# Fitting a helical minibinder to an archaeal SWIM-type domain

How do you cover an oily patch of protein without mismatching the charges around it? On our target, an archaeal SWIM-type domain-containing protein, the site mixes phenylalanines, leucines and isoleucines with acidic and basic side chains, spread over helices, strands and loops. A binder has to accommodate both kinds of chemistry.

The target sequence: MVESTQKLDEVVELIKLKQKLDAKELESYRKIFGERLDKAIESVKKKRVKKYVFKPSGIVRWIVVGKHKEHIILPEIRFCTCEDSFRQMLDGKRPLCYHLIAQKIAEAIGKYEVIEEKDEMYRFLSIDW

The starting 63-residue minibinder: MSEEEERKKLMSILEEILKHLGLSEFKEERKKLMEELVESGISPQTAFMIIARLALDFHMRRN

Predicted starting complex, target first:
Amino acid sequence: MVESTQKLDEVVELIKLKQKLDAKELESYRKIFGERLDKAIESVKKKRVKKYVFKPSGIVRWIVVGKHKEHIILPEIRFCTCEDSFRQMLDGKRPLCYHLIAQKIAEAIGKYEVIEEKDEMYRFLSIDW
Amino acid sequence: MSEEEERKKLMSILEEILKHLGLSEFKEERKKLMEELVESGISPQTAFMIIARLALDFHMRRN
């Protein structure tokens, strides 16, 4: 398996610098990440990446809106609550689903929705997460 | 893999994740909850997700 963390950092940095991938770059990285790369780019374009900032705690929850459910992302440890990440973890792999890729791209280029909420609202919001 | 093996593997994964988040408290309680959920007929996969979300809720309420 190719060093996906290193390649992820590379593609995210390219997108940060150039704001997009050209056709050759996209083809090259698609060989590594498959359709996950395309899905991640689309998710960012459609503003499906959200950063919830809770007050007064300052706790952050990154959310990526999927087809049927919203998924919690903990980027520092590469954790996502989606089924694909669960399956990868069960297989002994470090997960890299398209939601994780989308969060990295969105953060790098500043294309995400920021939502401020009160700490006490977390229990109501998390019902859907 | 057997359901027991899957359950134990999932708990190991969950606790490693939670340790990295500084959420090591209540490890035995989470283990007991996994056992109870599976015994009640909930798949280990679903039980894992339920417990993970409860742990993240606890993290929020502590702060």

All structures and binding outcomes here are predictions from modelled complexes, not measurements.

The binder meets the target with its first and third helices. Every substitution is in the binder, and each mutant is built from and compared with the working design, the best one so far.

## F48I and R53E

What should F48I with R53E do to binding? It is likely impaired, and the starting design stays.

In helix 3, F48 lies against the target's F86 and M89, while R53 only grazes the target's I127 and W129. The mutant removes an aromatic ring and reverses a charge. It cannot be placed reliably on the target, so there are no new contacts to show which change matters.

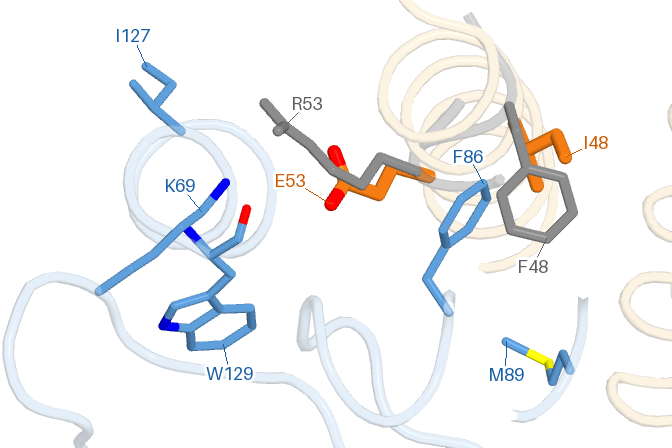
F48I and R53E overlaid on the earlier pose near target K69, F86, M89 and W129, with old side chains gray, new ones orange and target residues blue. Only one of the repeated predictions is pictured each time, with dashes for its possible hydrogen bonds; only those that persist from model to model count as bonds in the text.

## H59Q

Is H59Q affinity-enhancing, affinity-reducing or neutral? It is predicted to be strongly enhancing, and becomes the working design.

Near the end of helix 3, histidine and glutamine both touch the target's I59 and hydrogen-bond to its R61. The more flexible amide may suit that arginine better, though the unchanged partners don't explain so large a gain. Helix 1 contacts also shift: E16 gains a salt bridge to the target's R94, while L21 leaves the interface.

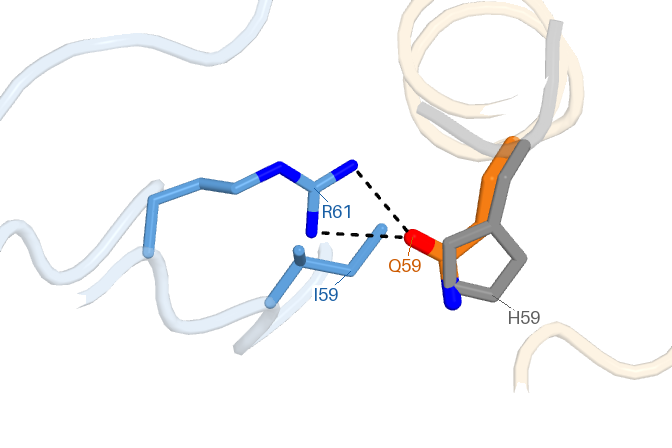
H59Q beside target I59 and R61.

## R53H

If I introduce R53H, does predicted binding go down? No, it goes up, and H53 is carried forward.

In the working design, R53 hydrogen-bonds to the backbone of the target's W129 but sits near the target's positively charged K69. Histidine, shorter and mostly uncharged, only brushes the target's I72, T81 and W129. Relief from repulsion plausibly outweighs the lost hydrogen bond.

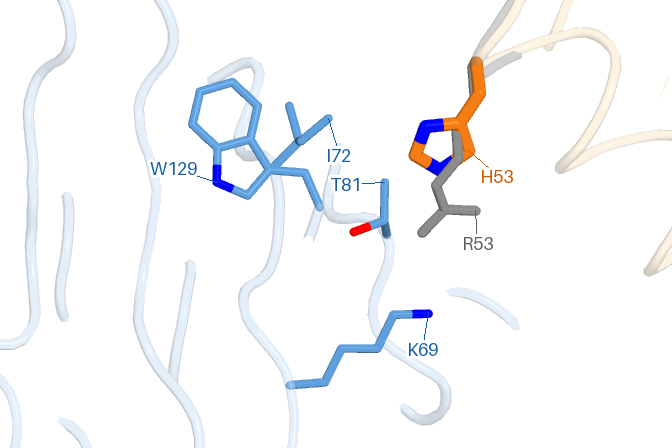
R53H with target K69, I72, T81 and W129.

## L10F, I17W, Q59L and M60K

Should I expect L10F, I17W, Q59L and M60K to leave binding intact? No, expect a large change for the worse, so none is kept.

In helix 1, L10 covers the target's F86 and L90, and I17 meets its F79; both become bulkier. In helix 3, leucine cannot make Q59's hydrogen bond, and lysine brings charge to where M60 touches the target's F54, I59, D119 and Y122. No dependable complex emerges, and any of these could contribute.

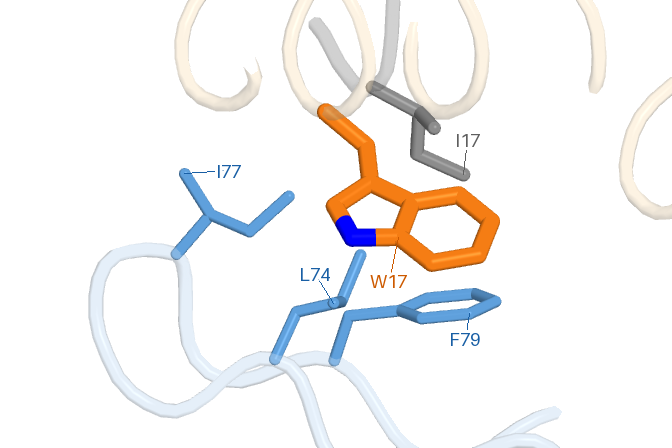
I17W overlaid on the earlier pose, with target L74, I77 and F79.

## M60I

How is M60I expected to compare with the working design? Binding is likely impaired, so methionine stays.

Isoleucine touches the same target residues: F54, I59, D119 and Y122. Elsewhere, the E16 salt bridge disappears and L56 loses the target's L74, while I17, H53 and D57 gain contacts. The contacts at position 60 itself don't explain the decline.

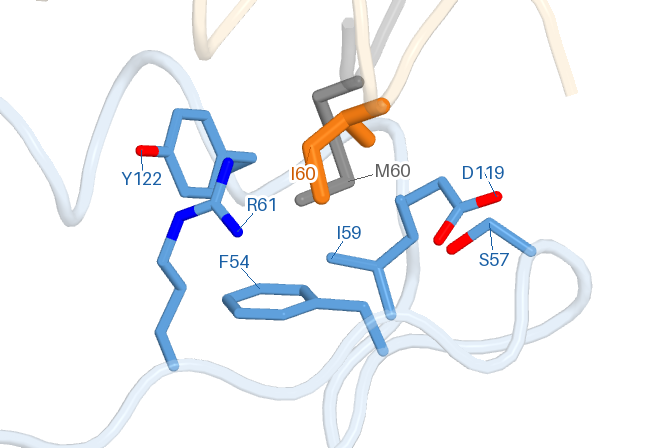
M60I among target F54, I59, D119 and Y122.

## F48V

How would we classify F48V? It is predicted to reduce affinity, and is set aside.

F48 now spans the target's F79 and F86. Valine keeps only F86, and although the binder's M49 also reaches that ring, the E16 salt bridge is lost. A small side chain probably cannot bridge the two aromatic residues.

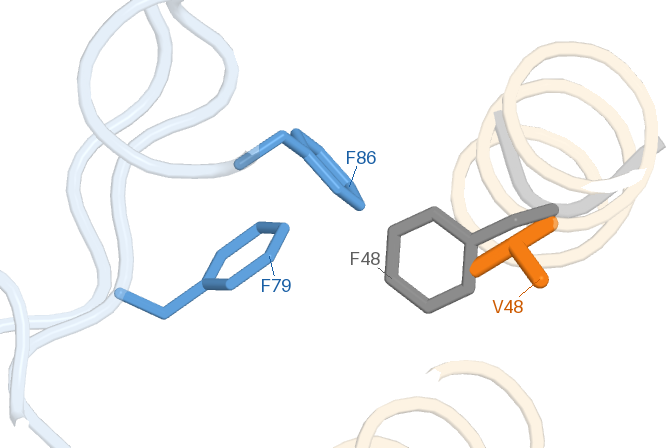
F48V beside target F79 and F86.

## F48L and H53W

If I introduce F48L and H53W, does binding go down? Yes, it drops sharply in the model, and both are discarded.

Leucine, like valine, touches the target's F86 but misses F79. Tryptophan trades histidine's glancing contacts for the target's S126, and the binder's L10 loses F86. This fits a need for reach at position 48, but the bulky tryptophan may share the blame.

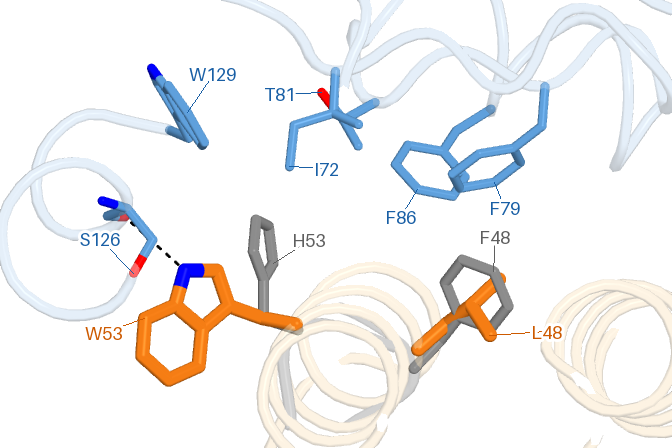
F48L and H53W with target F79, F86, S126 and W129.

## S12G

Should I expect S12G to change binding? No, it should leave predicted binding intact, and the working design keeps serine.

Neither residue makes a lasting target contact from this spot in helix 1. Glycine generally destabilizes helices, but no clear cost appears here.

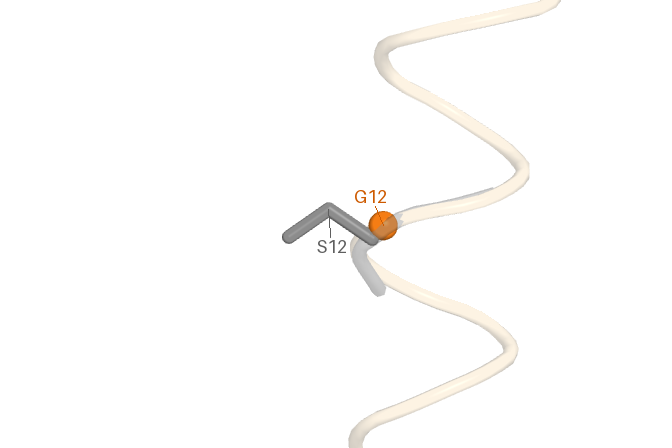
S12G, with no target residue close enough to draw.

## Q45N and L56A

What is the outlook for Q45N with L56A? Binding is likely much impaired, so neither is kept.

Both shorten helix 3 side chains. Asparagine retains Q45's contact with the target's F86. L56, however, rests against the target's R61, I72 and L74, and its backbone hydrogen-bonds to R61. Alanine loses all of this and touches the target's Y122 instead. That makes L56A the likelier cause, though it is not tested alone.

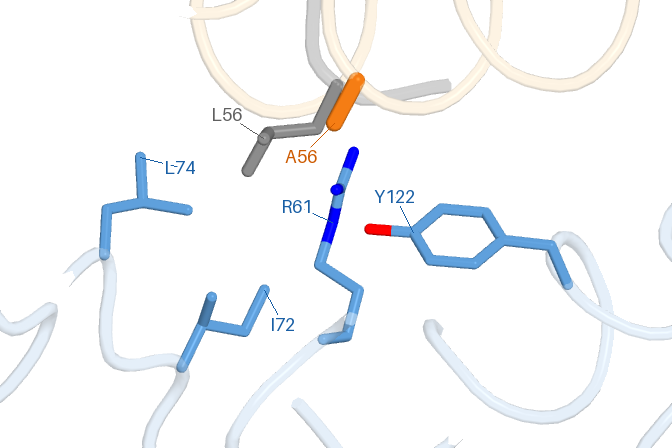
L56A with target R61, I72, L74 and Y122.

## E16K

Does E16K enhance affinity, reduce it or neither? It is predicted to be neutral, and glutamate stays.

From helix 1, E16 leans on the target's I77 and pairs with its R94. Lysine loses the salt bridge and only skims I77. The bridge therefore seems to contribute little, perhaps because water competes for it, and its loss is a weak explanation for other mutants' declines.

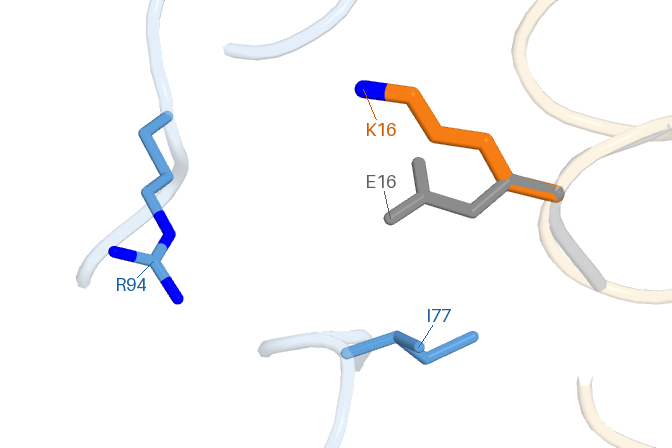
E16K near target I77 and R94.

## I17M

If I introduce I17M, does computed binding go down? Yes, it drops, and isoleucine is retained.

Methionine keeps I17's contact with the target's F79 and adds its I77. The binder's L21 and M49 gain contacts too, while H20 loses the target's E76 and the E16 salt bridge breaks. Added contact is no guarantee of a better fit: a compact, branched side chain may suit this spot better than a long, flexible one.

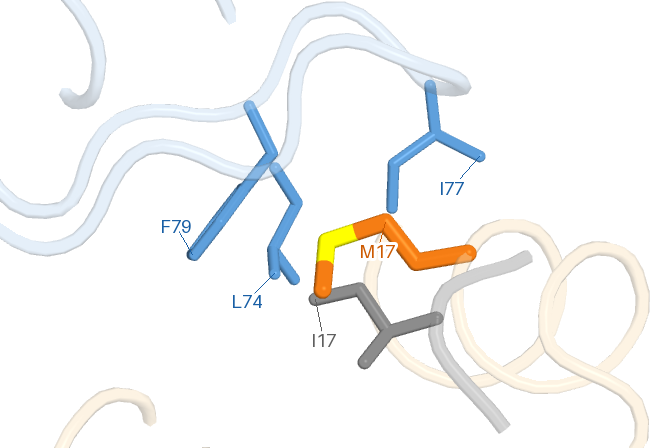
I17M beside target L74, I77 and F79.

## L10N, E16F, H20N and Q45L

Should I expect L10N, E16F, H20N and Q45L to change binding? Yes, the prediction is far worse, and the working design stands.

L10N puts a polar amide where leucine covers the target's F86 and L90. E16F removes a charge, H20N replaces a ring touching the target's L74, E76 and I77, and Q45L removes an amide beside its F86. The model finds no convincing placement. Losing L10 is a reasonable suspect, but the effects cannot be separated.

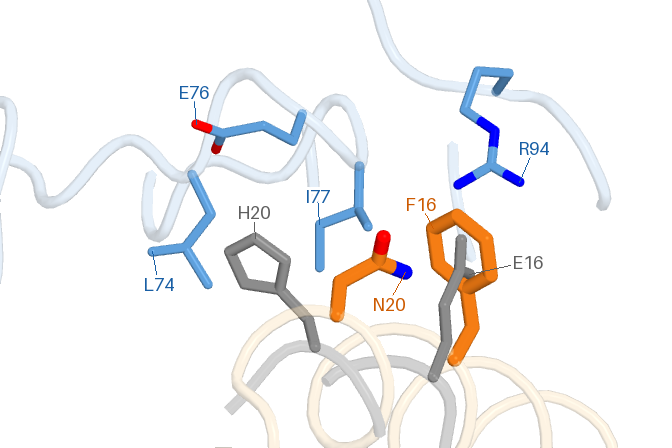
E16F and H20N overlaid on the earlier pose, with target L74, E76, I77 and R94.

## M49Q and N63S

How should M49Q with N63S compare? Binding is likely comparable, so the working design is unchanged.

M49, in helix 3, touches the target's T81, whereas glutamine finds no stable partner. At the binder's tail, serine loosens N63's contacts with the target's S57 and I59 and just brushes its D119. Both positions appear tolerant, at least in combination.

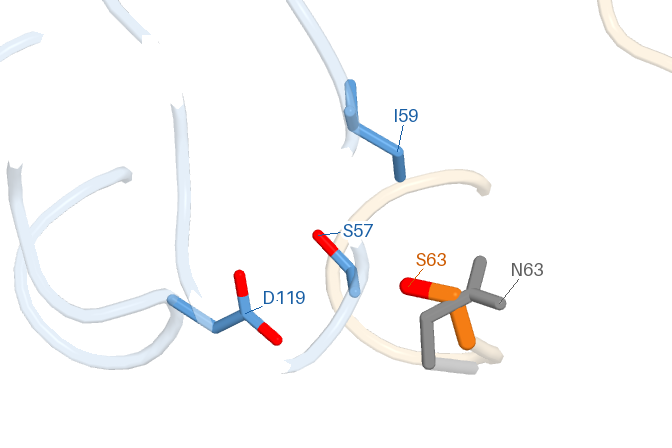
N63S near target S57, I59 and D119.

## Q45Y and D57F

Where does Q45Y with D57F fall? It is predicted to be affinity-reducing, and is not adopted.

Tyrosine keeps Q45's contact with the target's F86, adds its C82 and E83, and hydrogen-bonds to its T81 backbone. Phenylalanine settles against the target's Y122 and R123, which D57 hardly reaches. Yet the binder's H20 and L56 lose contacts with the target's E76 and L74, respectively. The two rings may shift how the binder sits, though the cause is uncertain.

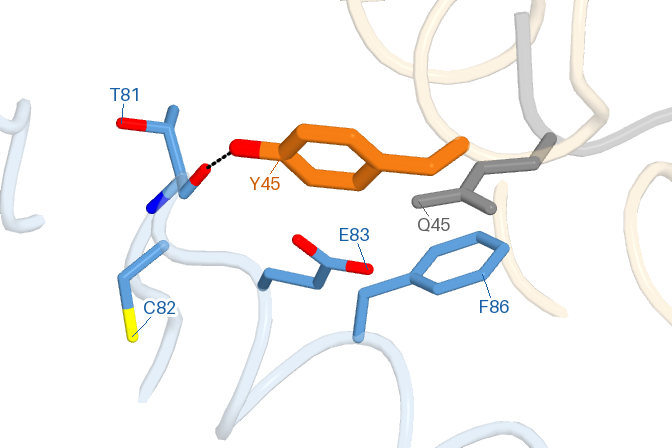
Q45Y with target T81, C82, E83 and F86.

## E6Q, I13V, H20V and M60I

If I introduce E6Q, I13V, H20V and M60I, does binding go down? No, it is predicted to go up, and all four enter the working design.

In helix 1, Q6 keeps E6's contact with the target's L90 and hydrogen-bonds to that residue's backbone, while the binder's K9 loses its own bond there. V13 adds the target's F79 to I13's contact with M89. V20 retains the target's E76 and I77 but gives up L74, which the binder's I17 now reaches. I60 keeps methionine's partners.

Smaller side chains may let helix 1 settle more snugly. Since M60I alone is unfavorable, either the other substitutions outweigh it or its effect depends on them.

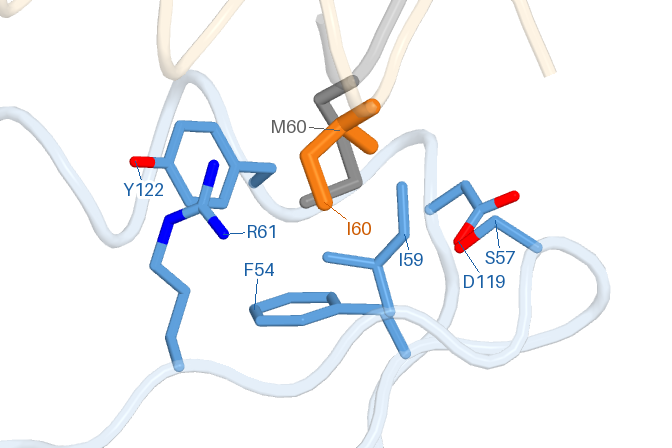
M60I with target F54, I59, D119 and Y122.

## I17V and L33Q

Should I expect I17V and L33Q to change binding? Yes, expect a change for the better, and both are carried forward.

Valine keeps isoleucine's contacts with the target's L74, I77 and F79, consistent with a preference for compact branching. Position 33, in helix 2, makes no lasting target contact before or after. Elsewhere, Q45 gains a hydrogen bond to the target's E83 and L56 loses its L74. Neither substitution can be credited alone.

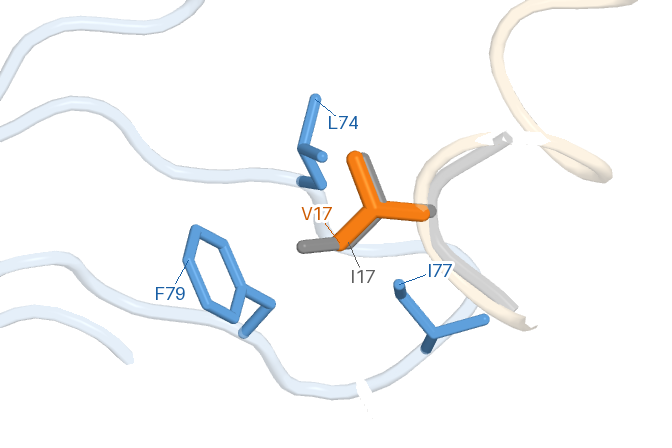
I17V beside target L74, I77 and F79.

## What this target wants

The best design overall carries E6Q, I13V, I17V, H20V, L33Q, R53H, H59Q and M60I. Its modelled interface is confident, and it is predicted to bind far better than the start.

The final sequence: MSEEEQRKKLMSVLEEVLKVLGLSEFKEERKKQMEELVESGISPQTAFMIIAHLALDFQIRRN

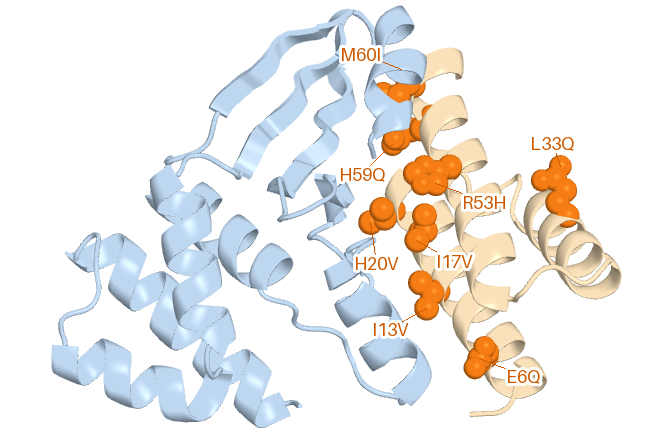
The final complex, with the target pale blue, the binder pale orange and side chains that differ from the start as orange spheres.

The predictions favor modest hydrophobic side chains along helix 1: leucine at 10 over the target's F86 and L90, and valines at 13, 17 and 20 along the surface formed by its L74, E76, I77, F79 and M89. Support for the valines comes only from combined substitutions.

On helix 3, they favor phenylalanine at 48 to span the target's F79 and F86, and probably leucine at 56 beside its R61. Position 60 suits a hydrophobic residue against the target's F54, I59 and Y122, with the choice depending on context. Glutamine at 59, hydrogen-bonded to the target's R61, gives the clearest single gain, and glutamine at 45 can pair with its E83. Binder positions 12, 16, 49 and 63 look more forgiving.

The models argue against shrinking F48, lengthening position 17, or placing arginine at 53 near the target's K69. They also warn against adding bulk merely to gain contacts, since every mutant here that introduces a large aromatic residue is predicted to bind worse, although always alongside other changes.